Side-chain choices for an antibody against a DUF6922 protein

The surface this binder covers is made of helices and their adjoining loops on a bacterial DUF6922 domain-containing protein. The binder is an antibody Fv, with its heavy and light chains each numbered sequentially. Every structure and binding effect described here is computed, and none is measured.

Target sequence: MKPPIPQYIRPFLWSYNVSELDLERDKKRIITNILNYGTKEATDWLFLQFTKKEIRECIEKPLPGEWNKKSLNFWSLILNAKPGNLRRTTS

Starting design: VH: QVQLVQSGAEVKKPGASVKVSCKASGYTPTIGLTNWVRQAPGQGLEWMGDILPQNGETQYDKKFQGRVTMTRDTSISTAYMELSRLRSDDTAVYYCARYLFGFFLGTVSLVWGQGTTVTVSS VL: DIQMTQSPSFLSASVGDRVTITCRASQGISNSLAWYQQKPEKAPKRLIYAASNLDSGVPSRFSGSGSGTEFTLTISSLQPEDFATYYCQQYLIPPLTFGQGTKLEIK

The two are predicted to dock like this:
Amino acid sequence: MKPPIPQYIRPFLWSYNVSELDLERDKKRIITNILNYGTKEATDWLFLQFTKKEIRECIEKPLPGEWNKKSLNFWSLILNAKPGNLRRTTS
Amino acid sequence: QVQLVQSGAEVKKPGASVKVSCKASGYTPTIGLTNWVRQAPGQGLEWMGDILPQNGETQYDKKFQGRVTMTRDTSISTAYMELSRLRSDDTAVYYCARYLFGFFLGTVSLVWGQGTTVTVSS
Amino acid sequence: DIQMTQSPSFLSASVGDRVTITCRASQGISNSLAWYQQKPEKAPKRLIYAASNLDSGVPSRFSGSGSGTEFTLTISSLQPEDFATYYCQQYLIPPLTFGQGTKLEIK
Repeated sequence: MKPPIPQYIRPFLWSYNVSELDLERDKKRIITNILNYGTKEATDWLFLQFTKKEIRECIEKPLPGEWNKKSLNFWSLILNAKPGNLRRTTS
Repeated sequence: QVQLVQSGAEVKKPGASVKVSCKASGYTPTIGLTNWVRQAPGQGLEWMGDILPQNGETQYDKKFQGRVTMTRDTSISTAYMELSRLRSDDTAVYYCARYLFGFFLGTVSLVWGQGTTVTVSS
Repeated sequence: DIQMTQSPSFLSASVGDRVTITCRASQGISNSLAWYQQKPEKAPKRLIYAASNLDSGVPSRFSGSGSGTEFTLTISSLQPEDFATYYCQQYLIPPLTFGQGTKLEIK
């Protein structure tokens, strides 16, 4: 049974069909979207759904073209993560 | 400041359709979520559904499934709610309400339109 | 569907009073609860989200508490402009359901 997706999360899933969403399969993009654009309420939800390790992995191997620099720098600092290849990340 | 301005009052006969518009004025962020809520005379608030302006994806309360269509036109910052096969118990004030997102980690603002009265009578 | 039950349905109080409105969800909603104020002939206005967070511009006399299934809205010192109907709303799982409302009248 899929966990419910709160209404306050839904705006950050704009690239998904909610009926086909899979939190494990799609986790890297979900984490990336919410860390880039999310509210505090959305990021609090994110940390309940995924481990800090899973979230740090997304930061350390950032999806190309999916990150803005401010968000990546901020979350790298907060989570003590070292992003790979920052020069190729665009936002 | 963002304001939501809705279309004017409508009087309809049973069986007709109504389409209410909700235009955002001022600077409107692309990311948001537009809700439609109605309130029958003397009654409480009833959520009808929402639409994601970025991609047009909707979700509806099952009570309205098959009768409601929510759309938007991002070029003019306007959302629409159309309700078909109207009956007298659809008489209500219809509101749009839109979440507005600021910078990341900020709070979400929620802005309401002024309401549109729809009266369905024989 | 998650049902939201408010109490009381009507409340009569004097300026300066402390008032409390409660809201109960039929199943756990964590803190995904908002409180709205609606004055006659006006659209609702959100006062509180996430059970306890004041919306921007809302006076500090308003506060919210609770989690899970039981929630409260408190007005610490009632003012004349607080005469209104108050609604709770869960926003965890669609359909987003409102309580039946609490009409607050000035005595």

Each candidate is built from the current lead, initially the starting design, and compared with it.

1. This candidate changes F to T at heavy position 101, in CDR-H3, and L to Y at light position 96, in CDR-L3. The starting design has no reliable placement on the target, so the old contacts are unknown. Would the complex be more or less stable? Prediction: less stable. The candidate's placement is also uncertain. Losing an aromatic ring may matter, but the substitutions cannot be judged separately.

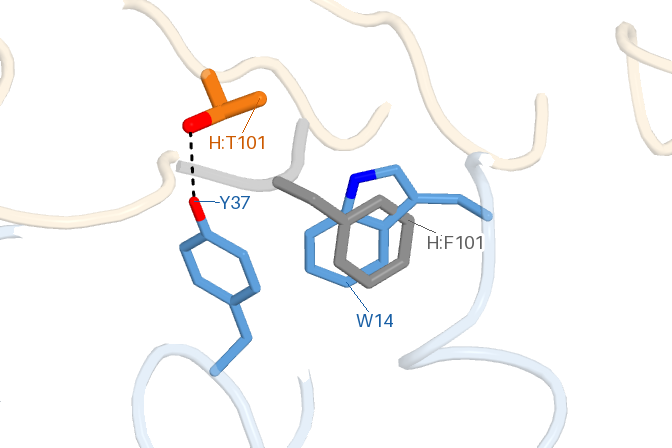
Heavy F to T at position 101 near target W14 and Y37, with the old binder laid onto the new pose (old side chain gray, new orange, target blue). The close-ups each come from a single predicted structure, whose polar contacts are dashed; some don't hold up in repeat predictions, and the text doesn't count them.

2. Both substitutions lie in heavy CDR-H3, with no known partners: F to Y at position 101 and V to L at position 108. Where does this candidate stand against the current lead? Prediction: behind it. Adding a hydroxyl and a carbon is modest chemistry, and no dependable contacts explain the decline.

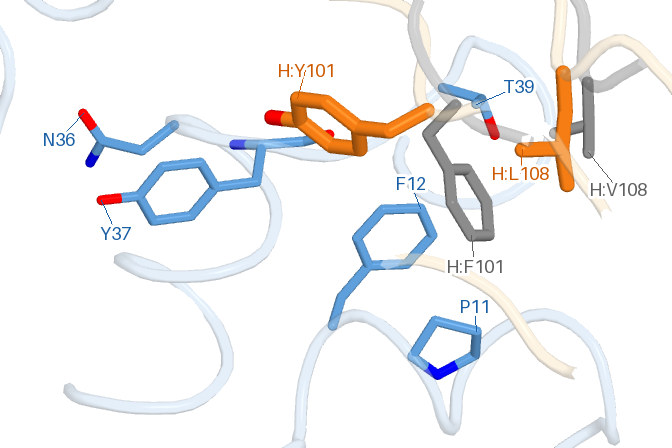
Heavy F to Y at position 101 and V to L at position 108, with target P11, F12, Y37 and T39.

3. Take L to E at heavy position 105, in CDR-H3, and Y to W at light position 91, in CDR-L3, where the old contacts are unresolved. Would you expect a stronger or weaker binder? Prediction: weaker. The pose stays doubtful, so the new charge and the bulkier ring are both possible causes.

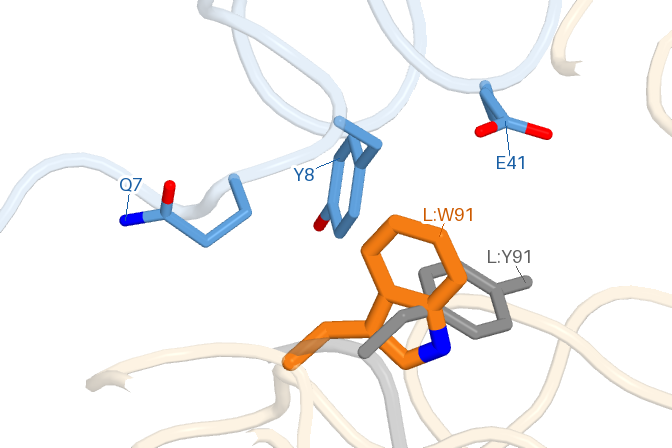
Light Y to W at position 91, with target Q7, Y8 and E41.

4. The heavy chain takes I to A at position 31, in CDR-H1, and Y to N at position 99, in CDR-H3. Neither old residue has established contacts. Does this compromise binding? Prediction: yes, it does. Both side chains shrink, which may remove useful nonpolar surface, though the model is too uncertain to show where.

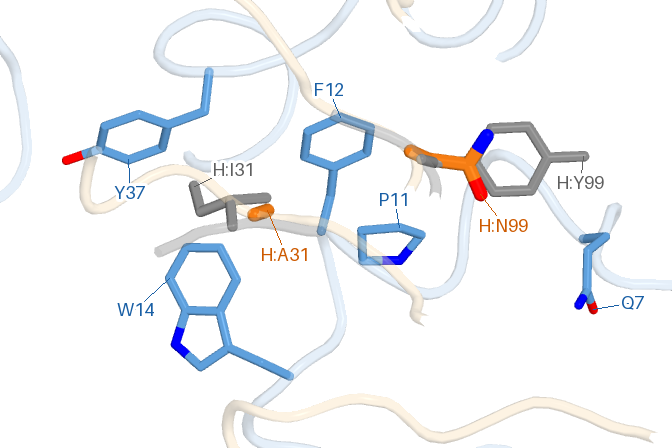
Heavy I to A at position 31 and Y to N at position 99, with target Q7, P11, F12, W14 and Y37.

5. Consider V to I at heavy position 108 and S to Q at light position 32, in CDR-L1, again with unknown partners. Might this candidate bind more poorly? Prediction: no, binding should be similar. Isoleucine keeps valine's branched, nonpolar character, which may make it tolerable, but no trustworthy pose emerges. The current lead stays.

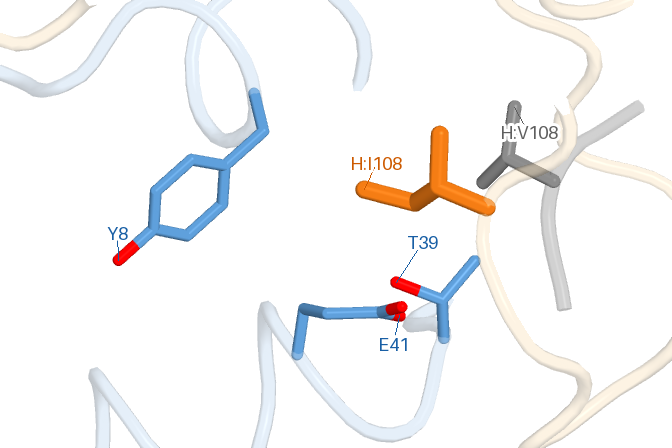
Heavy V to I at position 108, with target Y8, T39 and E41.

6. The light chain takes A to R at position 50, in CDR-L2, and Y to N at position 91. What the old residues touch is unclear. Would the complex gain or lose stability? Prediction: it is about equally stable. Without a settled pose, neutral substitutions cannot be told from offsetting ones. Neither is kept.

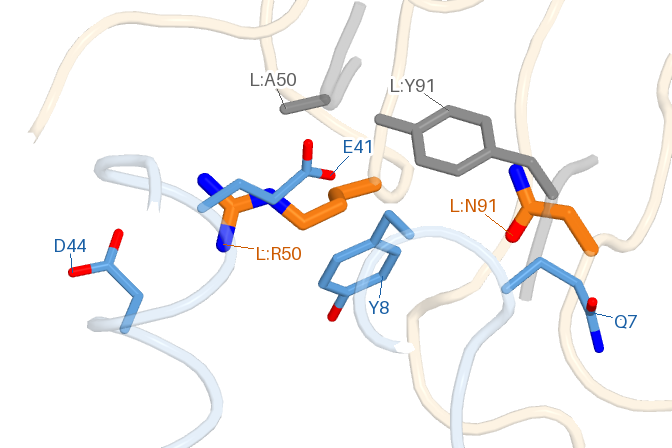
Light A to R at position 50 and Y to N at position 91, with target Q7, Y8, E41 and D44.

7. Here the heavy chain changes I to E at position 31 and F to P at position 104, in CDR-H3, both without defined contacts. Is the candidate ahead of, behind or level with the current lead? Prediction: behind. Its placement remains unclear. Glutamate puts charge where a nonpolar group was, and proline removes an aromatic ring while restricting the backbone; either could be costly.

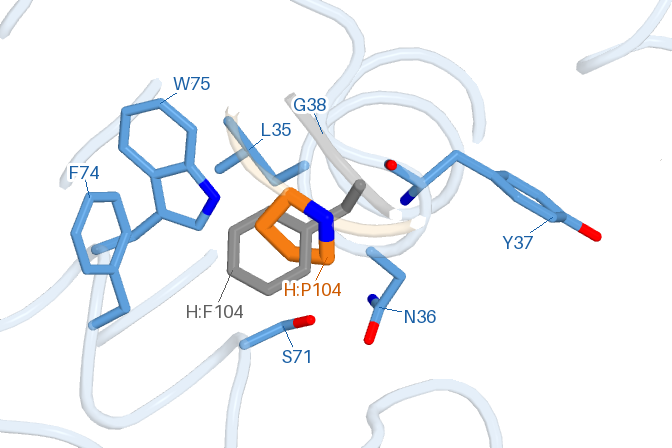
Heavy F to P at position 104, with target Y37, S71, F74 and W75.

8. This candidate pairs F to D at heavy position 101 with Y to R at light position 91, replacing rings whose partners are undetermined. Would you call it a stronger or weaker binder? Prediction: weaker. Charged groups are costly to bury, which is a plausible reason, but there is no reliable structure to confirm it.

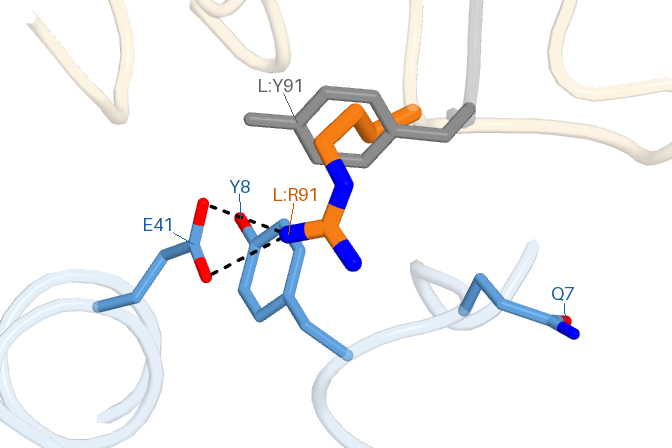
Light Y to R at position 91, with target Q7, Y8 and E41.

9. The substitutions are T to E at heavy position 58, in CDR-H2, and L to Y at light position 96, with the old contacts unknown. Does binding suffer? Prediction: yes. The pose offers no firm explanation. Light Y96 also appears in candidate 1, making it a suspect, although neither candidate isolates it.

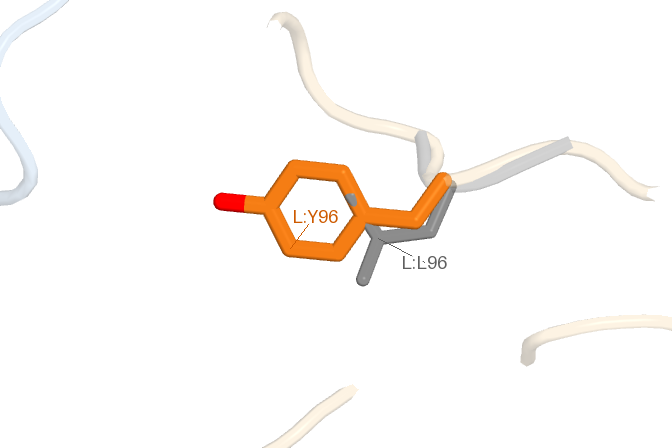
Light L to Y at position 96, with the old binder laid onto the new pose and no target residue close enough to draw.

10. Heavy CDR-H2 takes L to I at position 52 and E to I at position 57, where the old partners are unresolved. Might this candidate be expected to bind more poorly? Prediction: no, it should bind better, and it becomes the current lead. The binder now has a credible pose, with heavy I52 resting against target R10 and heavy I57 just grazing it. Nonpolar side chains may suit the hydrocarbon stem of that arginine, though the credit belongs to the pair.

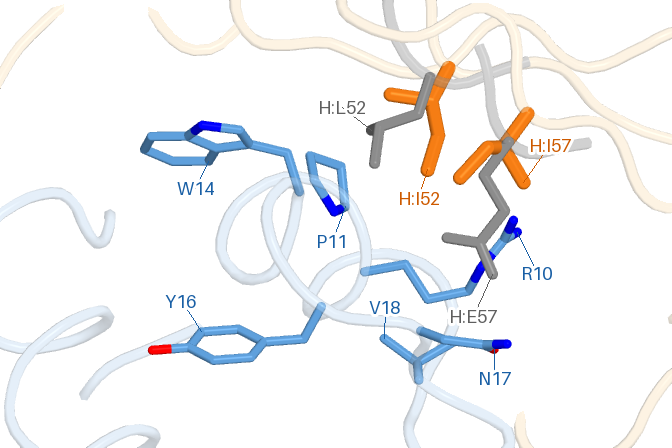
Heavy L to I at position 52 and E to I at position 57, with target R10, P11, W14, Y16 and N17.

11. The light chain changes Y to G at position 91 and L to K at position 96. Light Y91 lies against target P6 and Y8, and its backbone hydrogen-bonds to that of target Q7, which light L96 also touches. Would the complex be more or less stable? Prediction: far less stable. The binder can no longer be placed reliably. Removing the ring and adding a charge probably disrupts the packing around target Q7 and Y8, and the current lead stays.

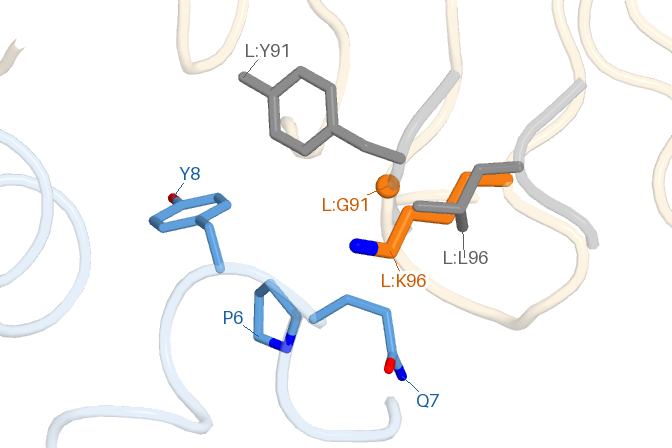
Light Y to G at position 91 and L to K at position 96, with target P6, Q7 and Y8.

12. The heavy chain takes I to L at position 52 and L to Y at position 105. Heavy I52 touches target R10, while heavy L105 sits against target F74 and W75 and shares a backbone hydrogen bond with target G38. Where does this candidate stand? Prediction: ahead, so both substitutions carry forward. Heavy L52 reaches target P11 as well as R10, and heavy Y105 keeps the old contacts while adding target K40 and T43. Elsewhere, heavy F104 meets target K70, and hydrogen bonds form from light Y91 to target E41 and from the heavy I57 backbone to target R10. Heavy Y99 lets go of target Q7, and the heavy V108 backbone loses its bond to target E41. Tyrosine's longer reach may help, but its effect is not isolated.

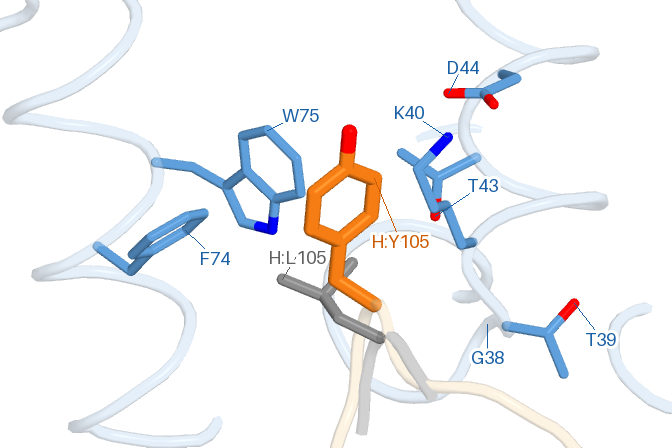
Heavy L to Y at position 105, with target G38, K40, T43, F74 and W75.

13. Consider I to E at heavy position 57 and F to I at heavy position 101. The heavy I57 backbone hydrogen-bonds to target R10, and heavy F101 nestles against target P11, F12 and T39. Is the result a stronger or weaker binder? Prediction: much weaker, and neither substitution is kept. The pose becomes unreliable. Isoleucine may cover that patch less well than a flat ring, consistent with the decline in every candidate that replaces heavy F101. The returning glutamate may also contribute.

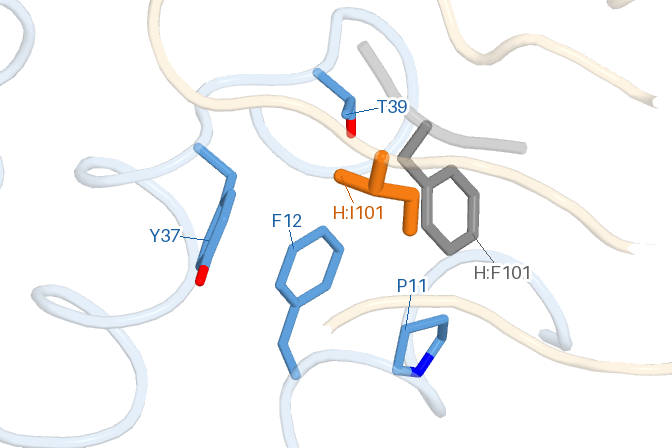
Heavy F to I at position 101, with target P11, F12, Y37 and T39.

14. This candidate changes Y to L at both heavy position 105 and light position 91. Heavy Y105 contacts target G38, K40, T43, F74 and W75, while light Y91 touches target Y8 and hydrogen-bonds to target E41. Does this compromise binding? Prediction: yes, severely, so the current lead stays. No dependable pose remains. Leucine lacks tyrosine's ring and hydroxyl, and since candidate 10 holds a pose with heavy L105, the loss of light Y91 may matter considerably here.

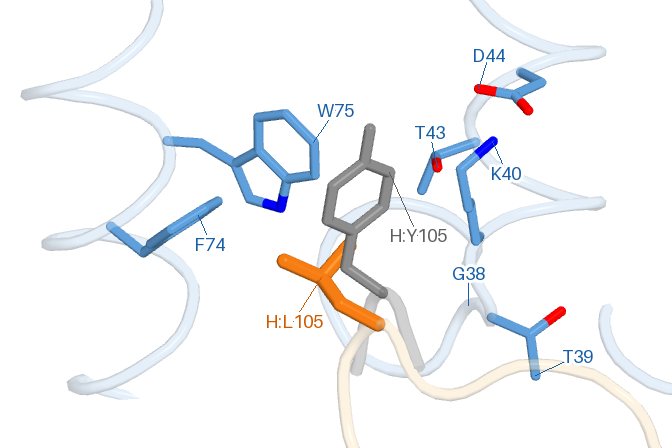
Heavy Y to L at position 105, with target G38, K40, T43, F74 and W75.

15. Take N to H at heavy position 55, in CDR-H2, and P to A at light position 94, in CDR-L3. Heavy N55 hydrogen-bonds to the backbone of target W14, and light P94 only brushes target Q7. Might binding be poorer? Prediction: no, it should improve, and both substitutions are kept. Heavy H55 rests against target S15 and hydrogen-bonds to it, while light A94 settles onto target Q7. Heavy L52 gains target W14, although hydrogen bonds from heavy D50 to target Q7 and from the heavy I57 backbone to target R10 disappear. A closer fit in either loop could explain the gain.

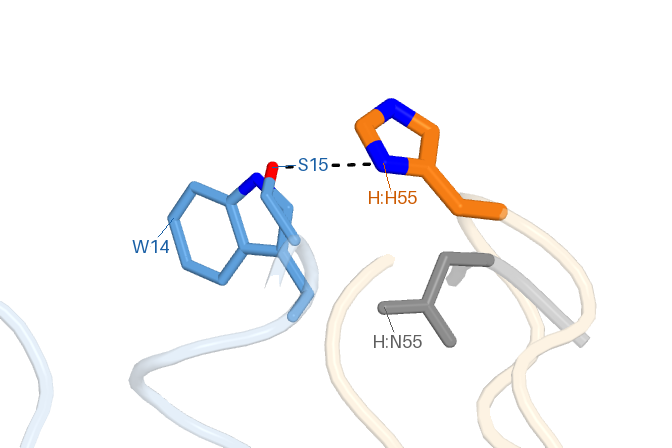
Heavy N to H at position 55, with target W14 and S15.

Candidate 15 is the best design overall, predicted to bind far better than the start, with moderate confidence in its interface. It differs from the start by heavy H55, I57 and Y105 and light A94.

Final design: VH: QVQLVQSGAEVKKPGASVKVSCKASGYTPTIGLTNWVRQAPGQGLEWMGDILPQHGITQYDKKFQGRVTMTRDTSISTAYMELSRLRSDDTAVYYCARYLFGFFYGTVSLVWGQGTTVTVSS VL: DIQMTQSPSFLSASVGDRVTITCRASQGISNSLAWYQQKPEKAPKRLIYAASNLDSGVPSRFSGSGSGTEFTLTISSLQPEDFATYYCQQYLIAPLTFGQGTKLEIK

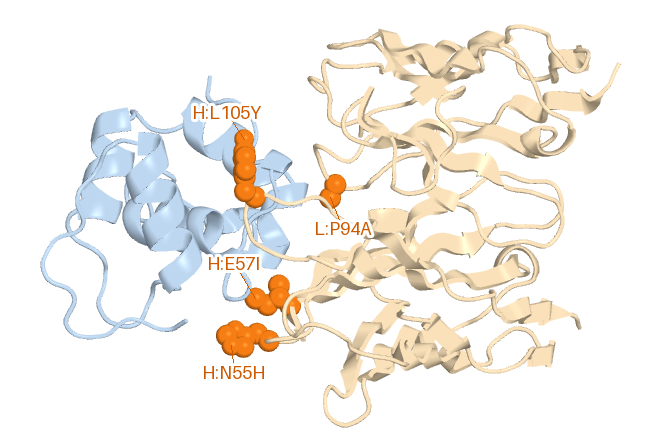
The whole final complex, with the target pale blue, the binder pale orange and side chains that differ from the start as orange spheres.

For this target, the predictions favor an aromatic heavy CDR-H3. Heavy F101 covers target P11, F12 and T39, and heavy F104 lies among target Y37, F74 and W75. Heavy Y105 combines packing with a hydrogen bond to target D44, while its backbone and that of heavy G106 pair with target G38 and K40, respectively.

Around target R10 to N17, they favor nonpolar heavy I31, L33, L52 and I57, the last lying along target S15, Y16 and N17. Polar partners complete this patch: heavy D50 forms a salt bridge with target R10, heavy H55 bonds to target S15, and heavy Q59 to target Q7. On the light chain, the favored arrangement places Y91 against target Y8 and E41, with nonpolar light L92, I93, A94 and L96 along target P4, P6 and Q7.

Because the substitutions come in pairs, advice on single positions is an inference. The predictions argue against replacing the rings at heavy 101 and 104, placing acidic residues at heavy 31, 57 or 105, or putting tyrosine or lysine at light 96. Once the binder has a defined pose, they also favor keeping tyrosine at light 91.